# Nanobody mutations against an Acidobacteriota WYL domain protein

Target, a WYL domain-containing protein from an Acidobacteriota bacterium: MVDAMELQSACDASLRFAIENKRLVCFLYNSKWRVAEPHDYGVKHGASRLLVYQVRGESSGIVRGWKLLDTAKIDQLAVLEATFRGTRGRPDQHHIHWDELFARVR

Starting nanobody (VHH): QVQLQESGGGLVQPGGSLRLSCAASGFTDDILFYRWYRQAPGEEREFVAFITSGGTTTNYADSVKGRFTISRDNGKNTLYLQMNSLKPEDTAVYFCVAARLDSPPSWGQGTQVTVSS

Modelled complex:
Amino acid sequence: MVDAMELQSACDASLRFAIENKRLVCFLYNSKWRVAEPHDYGVKHGASRLLVYQVRGESSGIVRGWKLLDTAKIDQLAVLEATFRGTRGRPDQHHIHWDELFARVR
Amino acid sequence: QVQLQESGGGLVQPGGSLRLSCAASGFTDDILFYRWYRQAPGEEREFVAFITSGGTTTNYADSVKGRFTISRDNGKNTLYLQMNSLKPEDTAVYFCVAARLDSPPSWGQGTQVTVSS
């Protein structure tokens, strides 16, 4: 079993804060800026991951929706003043099976 | 529906300082954050600085960290970039950008900064 402390993201405090306070986040991922709702943060398949609902991206393609992100690839994370309602209240948010859950939005 | 106008650019010697301003007008209530970008001739646009709409979080490109400071005047819808210890490689057109949730970002027209000995 991998030590959960070794798998915490460099953005750990910011992600927990944003999830606890239902704040939108902005970050760079795969060279593109994203705005998203952070929902679940934890360990899955041996890596630190973040489940978000993406609400805005740089491109005009299909950008809204659930994304499971590798937190090691998140750069320039900023917690925004804007908030969101919290959990979206559907089972699909809870389909993700976590090896260890650090934070989950209510 | 938001319009951005930069000012404060100019010619300055290496080691000098400039303060850029970006005045926002129109509907500004839905702005999430602001950025400064710069673009030198023949190069791609480069991120410089970031500030949240409420001013609570800032980020900088490594190339300007410790020399540039982004700030806002909350009451006047004005964004600032204080540029100290300027170098020739800071020469560029500087743009302010406002990001909104449900619309494409709004860009200013830019202001020229030239750092020359």
């Amino acid at each position: 079993m991998v030590d959960a402390m070794e798998l915490q993201s460099a953005c750990d405090a910011s992600l927990r804060f944003a999830i606890e306070n239902k704040r939108l986040v902005c970050f760079l991922y795969n060279s593109k800026w994203r705005v998203a709702e952070p929902h679940d943060y934890g360990v899955k398949h041996g890596a630190s991951r973040l489940l978000v609902y993406q609400v805005r991206g740089e491109s005009s393609g299909i950008v809204r929706g659930w994304k499971l992100l590798d937190t090691a690839k998140i750069d320039q994370l900023a917690v925004l003043e804007a908030t969101f309602r919290g959990t979206r209240g559907r089972p699909d948010q809870h389909h993700i099976h976590w090896d260890e859950l650090f934070a989950r939005v209510r | 529906q938001v319009q951005l106008q930069e000012s404060g650019g100019g010619l300055v010697q290496p080691g000098g300082s400039l303060r850029l301003s970006c005045a926002a007008s129109g509907f500004t209530d839905d702005i999430l954050f602001y950025r400064w970008y710069r673009q030198a001739p023949g190069e791609e646009r480069e991120f410089v600085a970031f500030i949240t709409s409420g001013g609570t979080t800032t980020n900088y490109a490594d190339s300007v960290k410790g020399r540039f400071t982004i700030s806002r005047d909350n009451g006047k819808n004005t964004l600032y970039l204080q540029m100290n210890s300027l170098k020739p490689e800071d020469t560029a057109v500087y743009f302010c950008v406002a990001a909104r949730l449900d619309s494409p970002p709004s860009w200013g027209q830019g202001t020229q900064v030239t750092v020359s000995s």

The site spanned target strand residues Cys26, Trp33, Val35, Val55 and Arg56 and the loop from Gln76 to Ala82, with Arg23 and Arg64 nearby. Numbering is sequential along each chain and follows no antibody scheme. All structures and binding effects here are predictions and may be mistaken.

The starting nanobody, which served as the first lead, laid CDR1 against target Cys26, Trp33, Val35 and Leu80. In CDR2, Phe50 packed on Cys26 and Ala78, while residues 52 to 56 hydrogen-bonded to Glu81. CDR3 reached Val55 and Arg56.

## Leu32Tyr

Predicted binding was severely impaired under Leu32Tyr. In the current lead, this CDR1 leucine packed against target Leu80, but the mutant could not be placed reliably. A rigid phenol ring may be too bulky for that aliphatic contact.

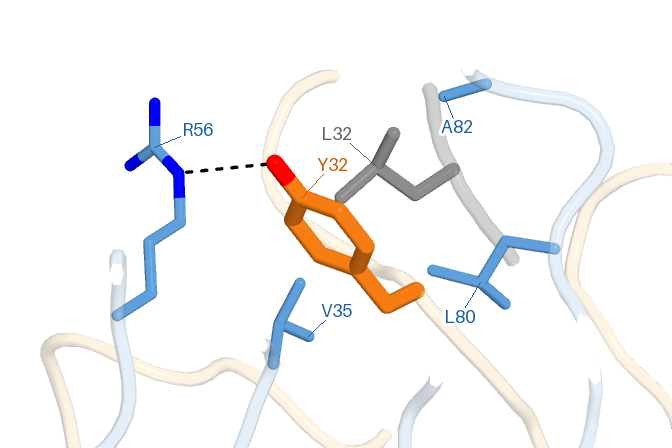
Leu32Tyr near target Val35, Arg56, Leu80 and Ala82, with the old side chain gray, the new one orange and target residues blue. The close-ups each come from a single predicted structure, whose polar contacts are dashed; the text counts only contacts that most of the models share.

## Leu32Phe/Pro104Val

Leu32Phe/Pro104Val was likely a major setback. Leu32's contact with target Leu80 and CDR3 Pro104's faint one with Arg56 gave way to an uncertain model. A second failure with a ring at position 32 suggested a shape problem, although losing the proline could also have loosened CDR3.

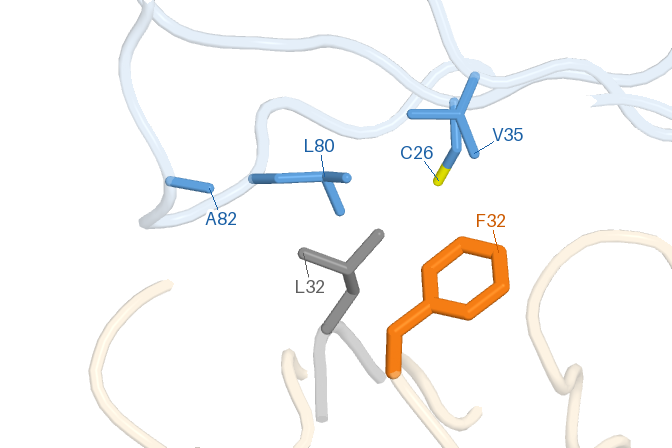
Leu32Phe beside target Cys26, Val35, Leu80 and Ala82.

## Asp102Val

With Asp102Val, predicted affinity stayed about where it was. The CDR3 aspartate had only grazed target Arg56 and Arg64, so its charge apparently contributed little. Valine hydrogen-bonded to Arg56 through its backbone without evident benefit, and the lead was unchanged.

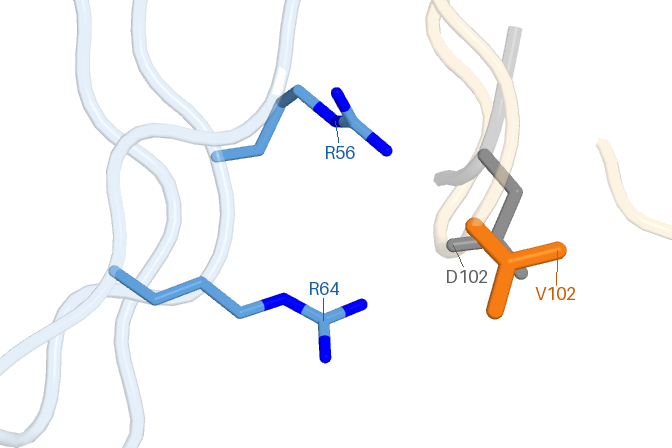
Asp102Val with target Arg56 and Arg64.

## Gly55Arg/Leu101Thr

Modelled binding suffered badly under Gly55Arg/Leu101Thr. The backbone of CDR2 Gly55 had bonded to target Glu81, and CDR3 Leu101 had packed on Val55. No dependable pose remained. Arginine may have distorted the turn, or threonine may have offered too little hydrophobic surface.

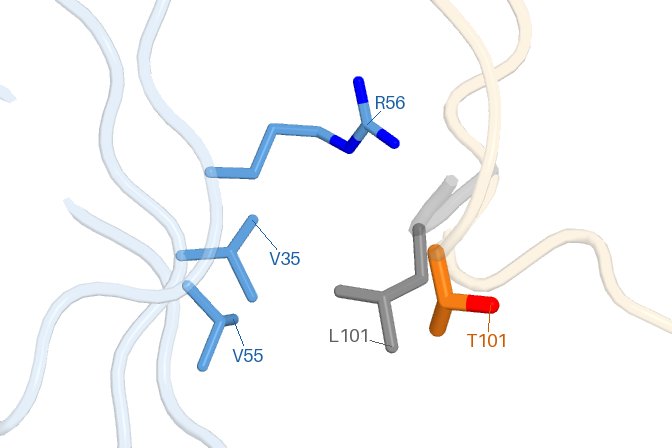
Leu101Thr near target Val35, Val55 and Arg56.

## Asp102Arg

Asp102Arg was likely an improvement, and it became the current lead. Like the aspartate, the arginine merely brushed target Arg56. Elsewhere, binder Leu32 gained packing on Val35 while Leu101 lost it on Val55. These contacts did not explain the gain, and neither did simply removing the acid, since valine had been neutral.

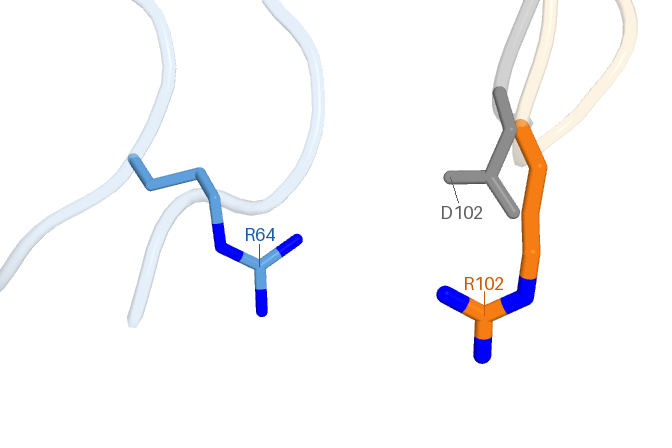
Asp102Arg beside target Arg64.

## Arg35Gly/Ser53Lys

With Arg35Gly/Ser53Lys, predicted affinity fell sharply. CDR1 Arg35 had rested on target Trp33 and CDR2 Ser53 had bonded to Glu81, but the mutant had no credible placement. Glycine removed the side chain covering the indole, while lysine may have fitted the turn poorly despite its complementary charge.

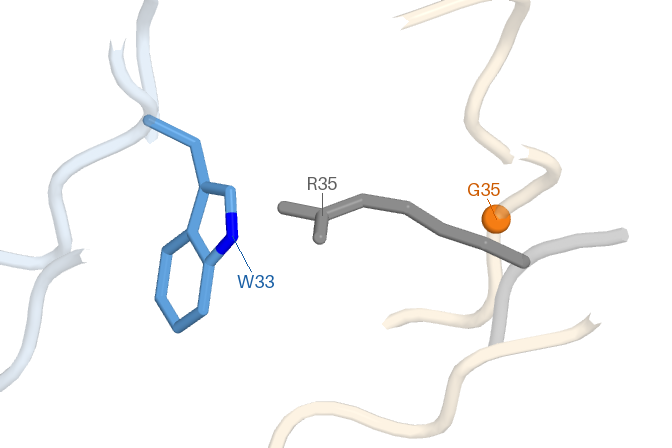
Arg35Gly next to target Trp33.

## Thr52Arg/Ser53Gly

Binding was predicted to be much weaker under Thr52Arg/Ser53Gly. Both original CDR2 residues had hydrogen-bonded to target Glu81, and the mutant found no convincing pose. A long cation and a flexible glycine seemed poor substitutes for short polar residues around the carboxylate.

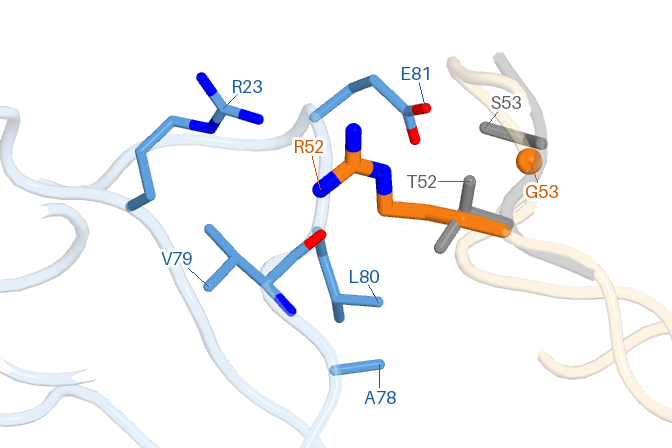
Thr52Arg/Ser53Gly laid onto the earlier design's pose, with target Arg23, Ala78, Val79, Leu80 and Glu81.

## Gly54Asp/Pro105Asp

Gly54Asp/Pro105Asp was likely a large step backward. Where the Gly54 backbone had bonded to target Glu81, Asp54 pressed a like charge against it, and binder Thr52 and Thr56 lost their bonds to that glutamate.

In CDR3, Asp105 formed a salt bridge with target Arg56, where proline had made no steady contact. Binder Asn59 also gained packing on Gln76, and Arg100 a backbone bond to Arg56. Repulsion at Glu81 probably outweighed these additions.

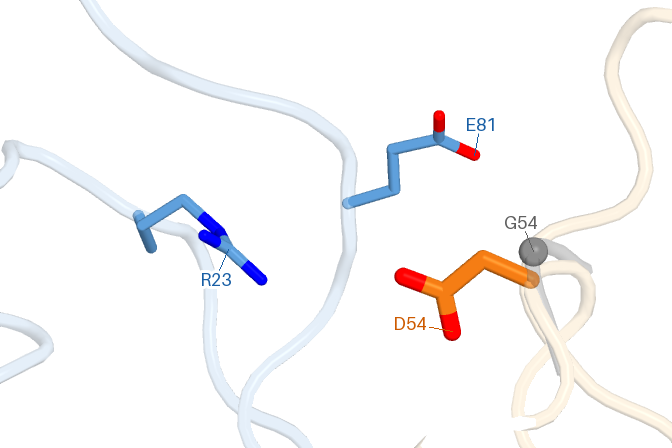
Gly54Asp with target Arg23 and Glu81.

## Ala99Ser/Arg100Ser

With Ala99Ser/Arg100Ser, predicted affinity rose, and both CDR3 mutations joined Asp102Arg in the current lead. Before and after, position 99 had no steady contact and position 100 only skimmed target Arg56.

The gains lay elsewhere: binder Arg35 formed a salt bridge with target Glu58, while framework Tyr37 hydrogen-bonded to Trp33 and Phe47 packed on it. The serines may have let the nanobody settle differently, but neither could be credited alone.

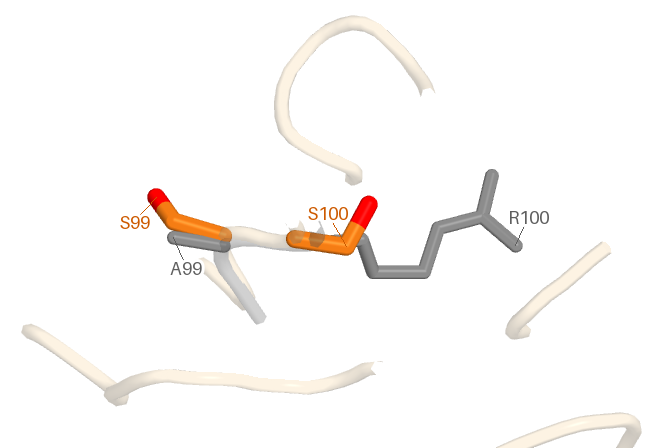
Ala99Ser/Arg100Ser, with no target residue close enough to be drawn.

## Phe33Met/Gly54Leu

Computed binding deteriorated greatly under Phe33Met/Gly54Leu. CDR1 Phe33 had covered target Cys26, Val35 and Leu80, and Gly54 had bonded to Glu81. The mutant's position was unresolved. Methionine lacks the ring's flat face and leucine could crowd the turn, so either might have been responsible.

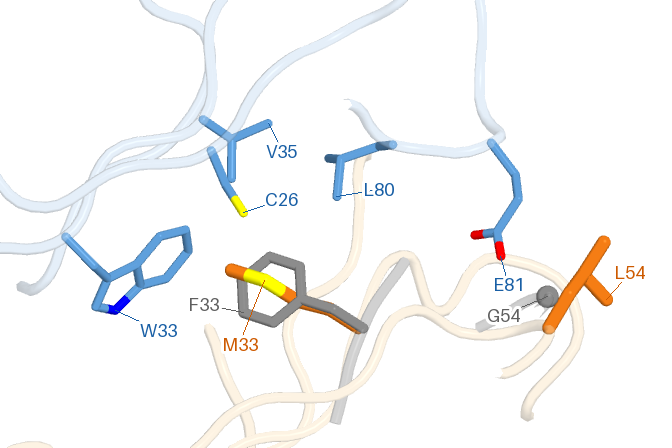
Phe33Met/Gly54Leu among target Cys26, Trp33, Val35, Leu80 and Glu81.

## Phe33Ala

Phe33Ala was likely a severe setback. Without the ring that bridged target Cys26, Val35 and Leu80, no reliable complex emerged. This single mutation suggested that Phe33 was a hydrophobic anchor, filling space that a methyl group could not.

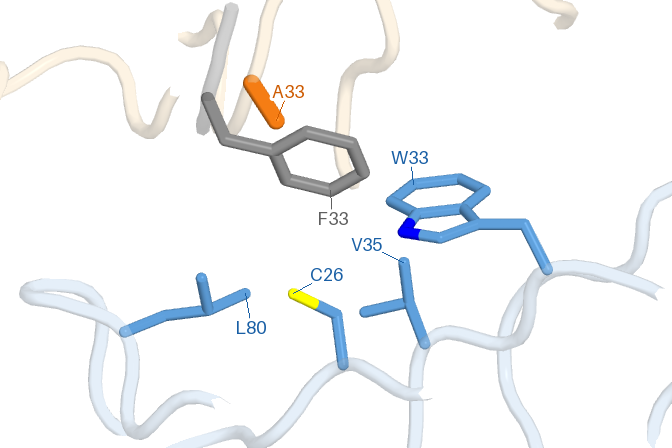
Phe33Ala facing target Cys26, Trp33, Val35 and Leu80.

## Gly54Asp

With Gly54Asp alone, predicted affinity dropped steeply. Aspartate again replaced a backbone bond to target Glu81 with close contact between like charges. Binder Thr52 lost its hold on Leu80 and Glu81, and Gly55 lost its bond to Glu81, although Asn59 gained packing on Gln76. Added bulk and charge here apparently sufficed to disrupt the turn's grip.

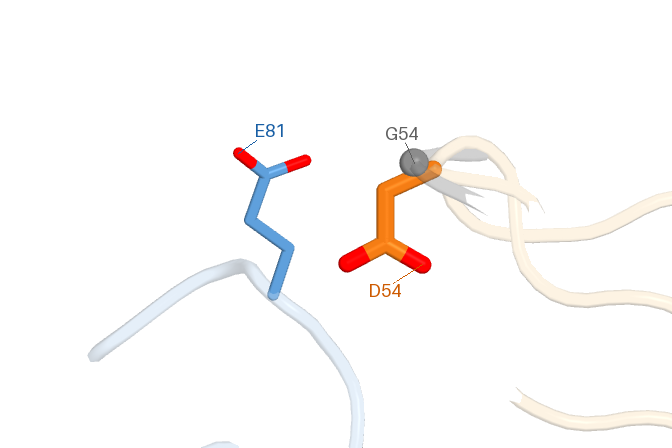
Gly54Asp against target Glu81.

## Gly54Asp/Ser103Pro

Predicted binding was heavily impaired under Gly54Asp/Ser103Pro. The lead had used backbone bonds from Gly54 to target Glu81 and from CDR3 Ser103 to Arg56, whereas the mutant had no trustworthy pose. Proline restricts the backbone and lacks an amide hydrogen, but Gly54Asp was already damaging alone, leaving the proline's share unknown.

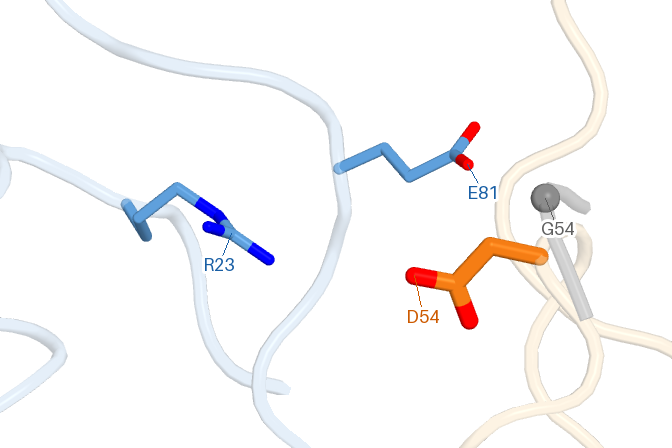
Gly54Asp near target Arg23 and Glu81.

## Thr57Leu/Leu101Glu

Thr57Leu/Leu101Glu was likely a substantial loss. CDR2 Thr57 had packed on target Ala78 and Leu101 on Val55, but the mutant could not be docked with confidence. Leucine may have crowded the target loop, and glutamate put a charge at a nonpolar contact.

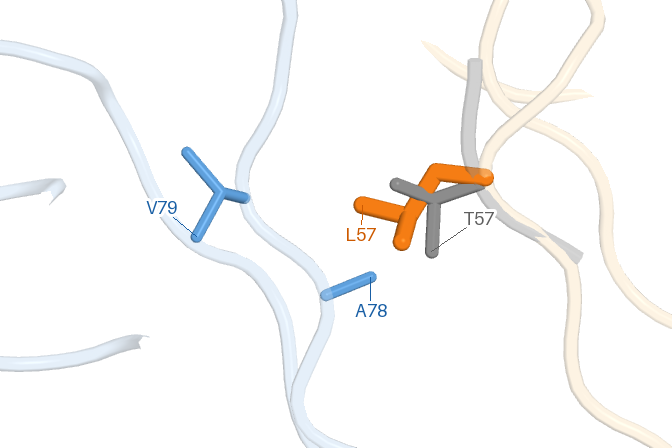
Thr57Leu laid onto the earlier design's pose, beside target Ala78 and Val79.

## Thr56Ser/Leu101Asp

With Thr56Ser/Leu101Asp, modelled affinity fell a long way. In CDR2, Ser56 kept the threonine's hydrogen bonds to target Glu81 but not its packing. Asp101 gave up the packing on Val55 and only grazed Leu24, Val35, Val55 and Arg56. Binder Asn59 and Tyr60 also lost their bonds to Gln76. The aspartate seemed the likelier cause, though it was not tested alone.

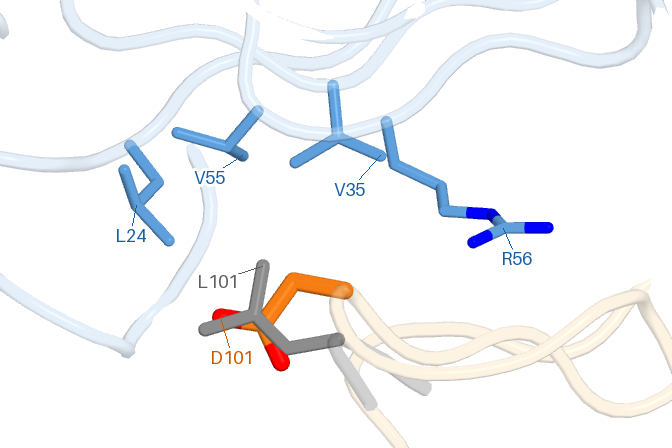
Leu101Asp among target Leu24, Val35, Val55 and Arg56.

## Leu101Lys

Predicted binding was impaired under Leu101Lys, though less drastically. Lysine made only glancing contact with target Val55 and Arg56. Binder Arg102 gained a backbone bond to Arg56, but Asn59 and Tyr60 again let go of Gln76. Mutants with either charge at position 101 had now fared worse, consistent with a need for hydrophobic packing on Val55.

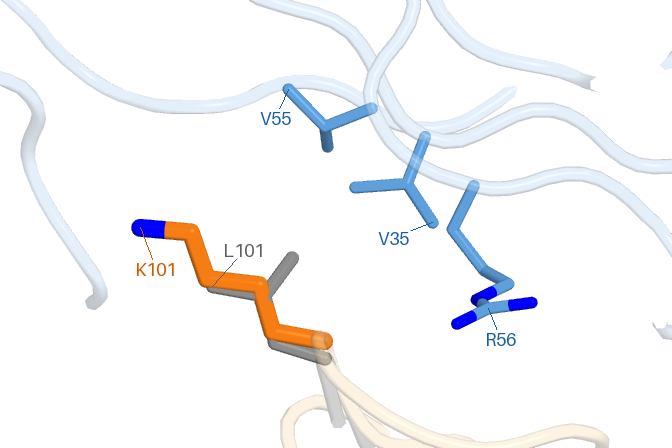
Leu101Lys near target Val35, Val55 and Arg56.

## Thr56Arg/Leu101Phe

Thr56Arg/Leu101Phe was likely a serious setback. Thr56 had bonded to and packed on target Glu81, and Leu101 had sat on Val55. No clear binding mode survived. Arginine removed a well-placed hydroxyl, and phenylalanine, though hydrophobic, may have been the wrong shape. Their effects could not be separated.

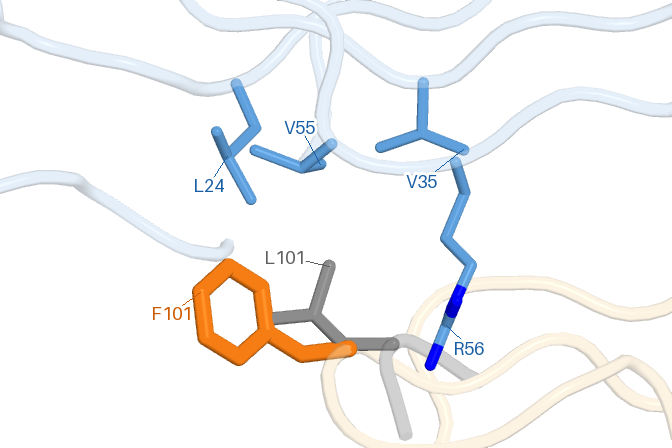
Leu101Phe with target Leu24, Val35, Val55 and Arg56.

## Arg35Val/Thr52Ile

With Arg35Val/Thr52Ile, expected affinity declined sharply. Arg35 had packed on target Trp33 and paired with Glu58, while Thr52 had packed on Leu80 and bonded to Glu81. The mutant's pose was uncertain, plausibly because neither aliphatic side chain could supply those polar interactions.

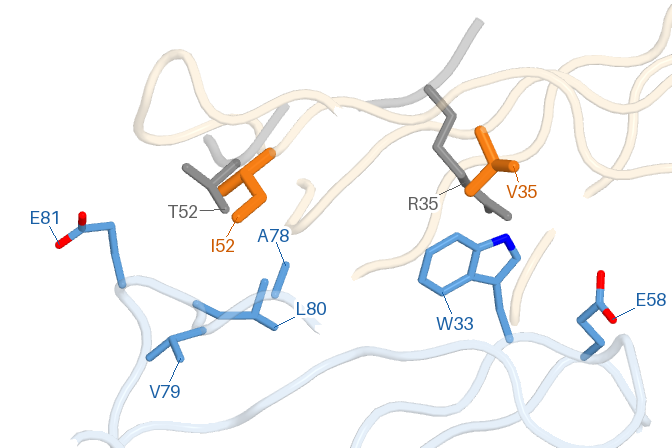
Arg35Val/Thr52Ile with target Trp33, Glu58, Ala78, Val79, Leu80 and Glu81.

## Thr52Ser/Pro105Asp

Predicted binding improved under Thr52Ser/Pro105Asp, and both mutations were carried forward. Ser52 kept the hydrogen bond to target Glu81 but gave up packing on Leu80, which binder Phe50 picked up. Asp105 again formed a salt bridge with Arg56 where proline had been idle, this time with Gly54 intact.

Binder Thr57 gained a bond to the Val79 backbone and Asn59 packed on Gln76, while Arg35 lost its bridge to Glu58 and Thr56 its packing on Glu81. The new ion pair was a plausible contributor, but neither mutation was isolated.

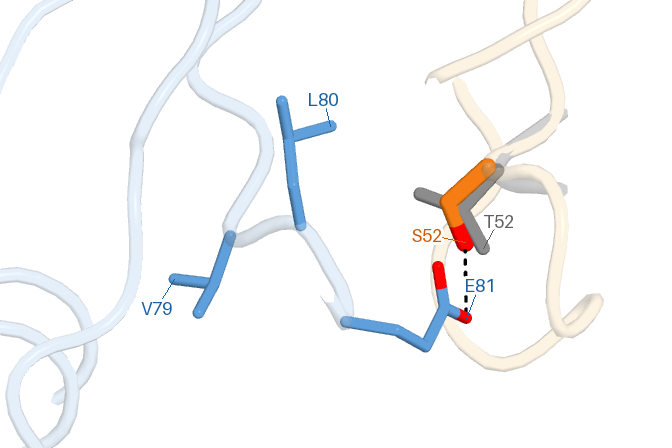
Thr52Ser beside target Val79, Leu80 and Glu81.

## The final design

The best design carried Thr52Ser/Ala99Ser/Arg100Ser/Asp102Arg/Pro105Asp. It was predicted to bind far better than the starting nanobody, with a confidently modelled interface.

Final sequence: QVQLQESGGGLVQPGGSLRLSCAASGFTDDILFYRWYRQAPGEEREFVAFISSGGTTTNYADSVKGRFTISRDNGKNTLYLQMNSLKPEDTAVYFCVASSLRSPDSWGQGTQVTVSS

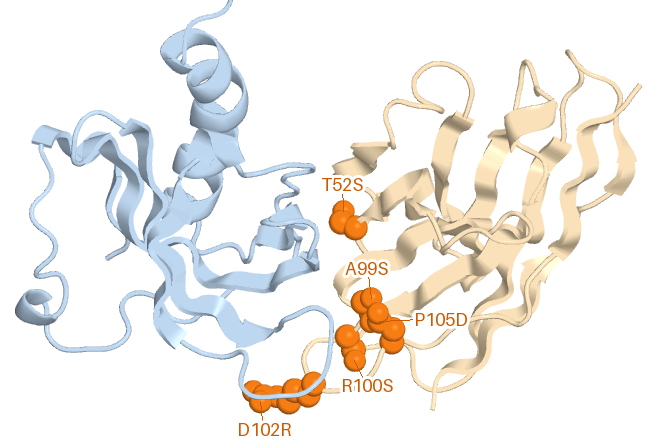
The final complex, with the target pale blue, the binder pale orange and side chains that differ from the start as orange spheres.

## What this target wants from a binder

The predictions favored well-fitted hydrophobic side chains: phenylalanine at binder position 33 over target Cys26, Val35 and Leu80, leucine at 32 on Leu80, and leucine at 101 on Val55. Binder Arg35, Tyr37, Phe47 and Phe50 surrounded target Trp33, while Thr57, Asn59 and Tyr60 held the loop from Gln76 to Val79.

At target Glu81, the models preferred a compact CDR2 turn offering backbone and hydroxyl hydrogen bonds, with serine or threonine at 52, Ser53, Gly54, Gly55 and Thr56. In CDR3 they favored an acid at 105 facing target Arg56 and serines at 99 and 100, all supported only by double mutants. Arginine at 102 was also favored, although it ended near the like charge of target Arg64.

The clearest things to avoid, by these predictions, were tyrosine at 32, loss of the ring at 33, an acid at 54 and a charge at 101. Every mutant that put arginine or lysine into the CDR2 turn also fared badly, though always alongside another mutation, so charge complementarity with Glu81 appeared to be no substitute for fit.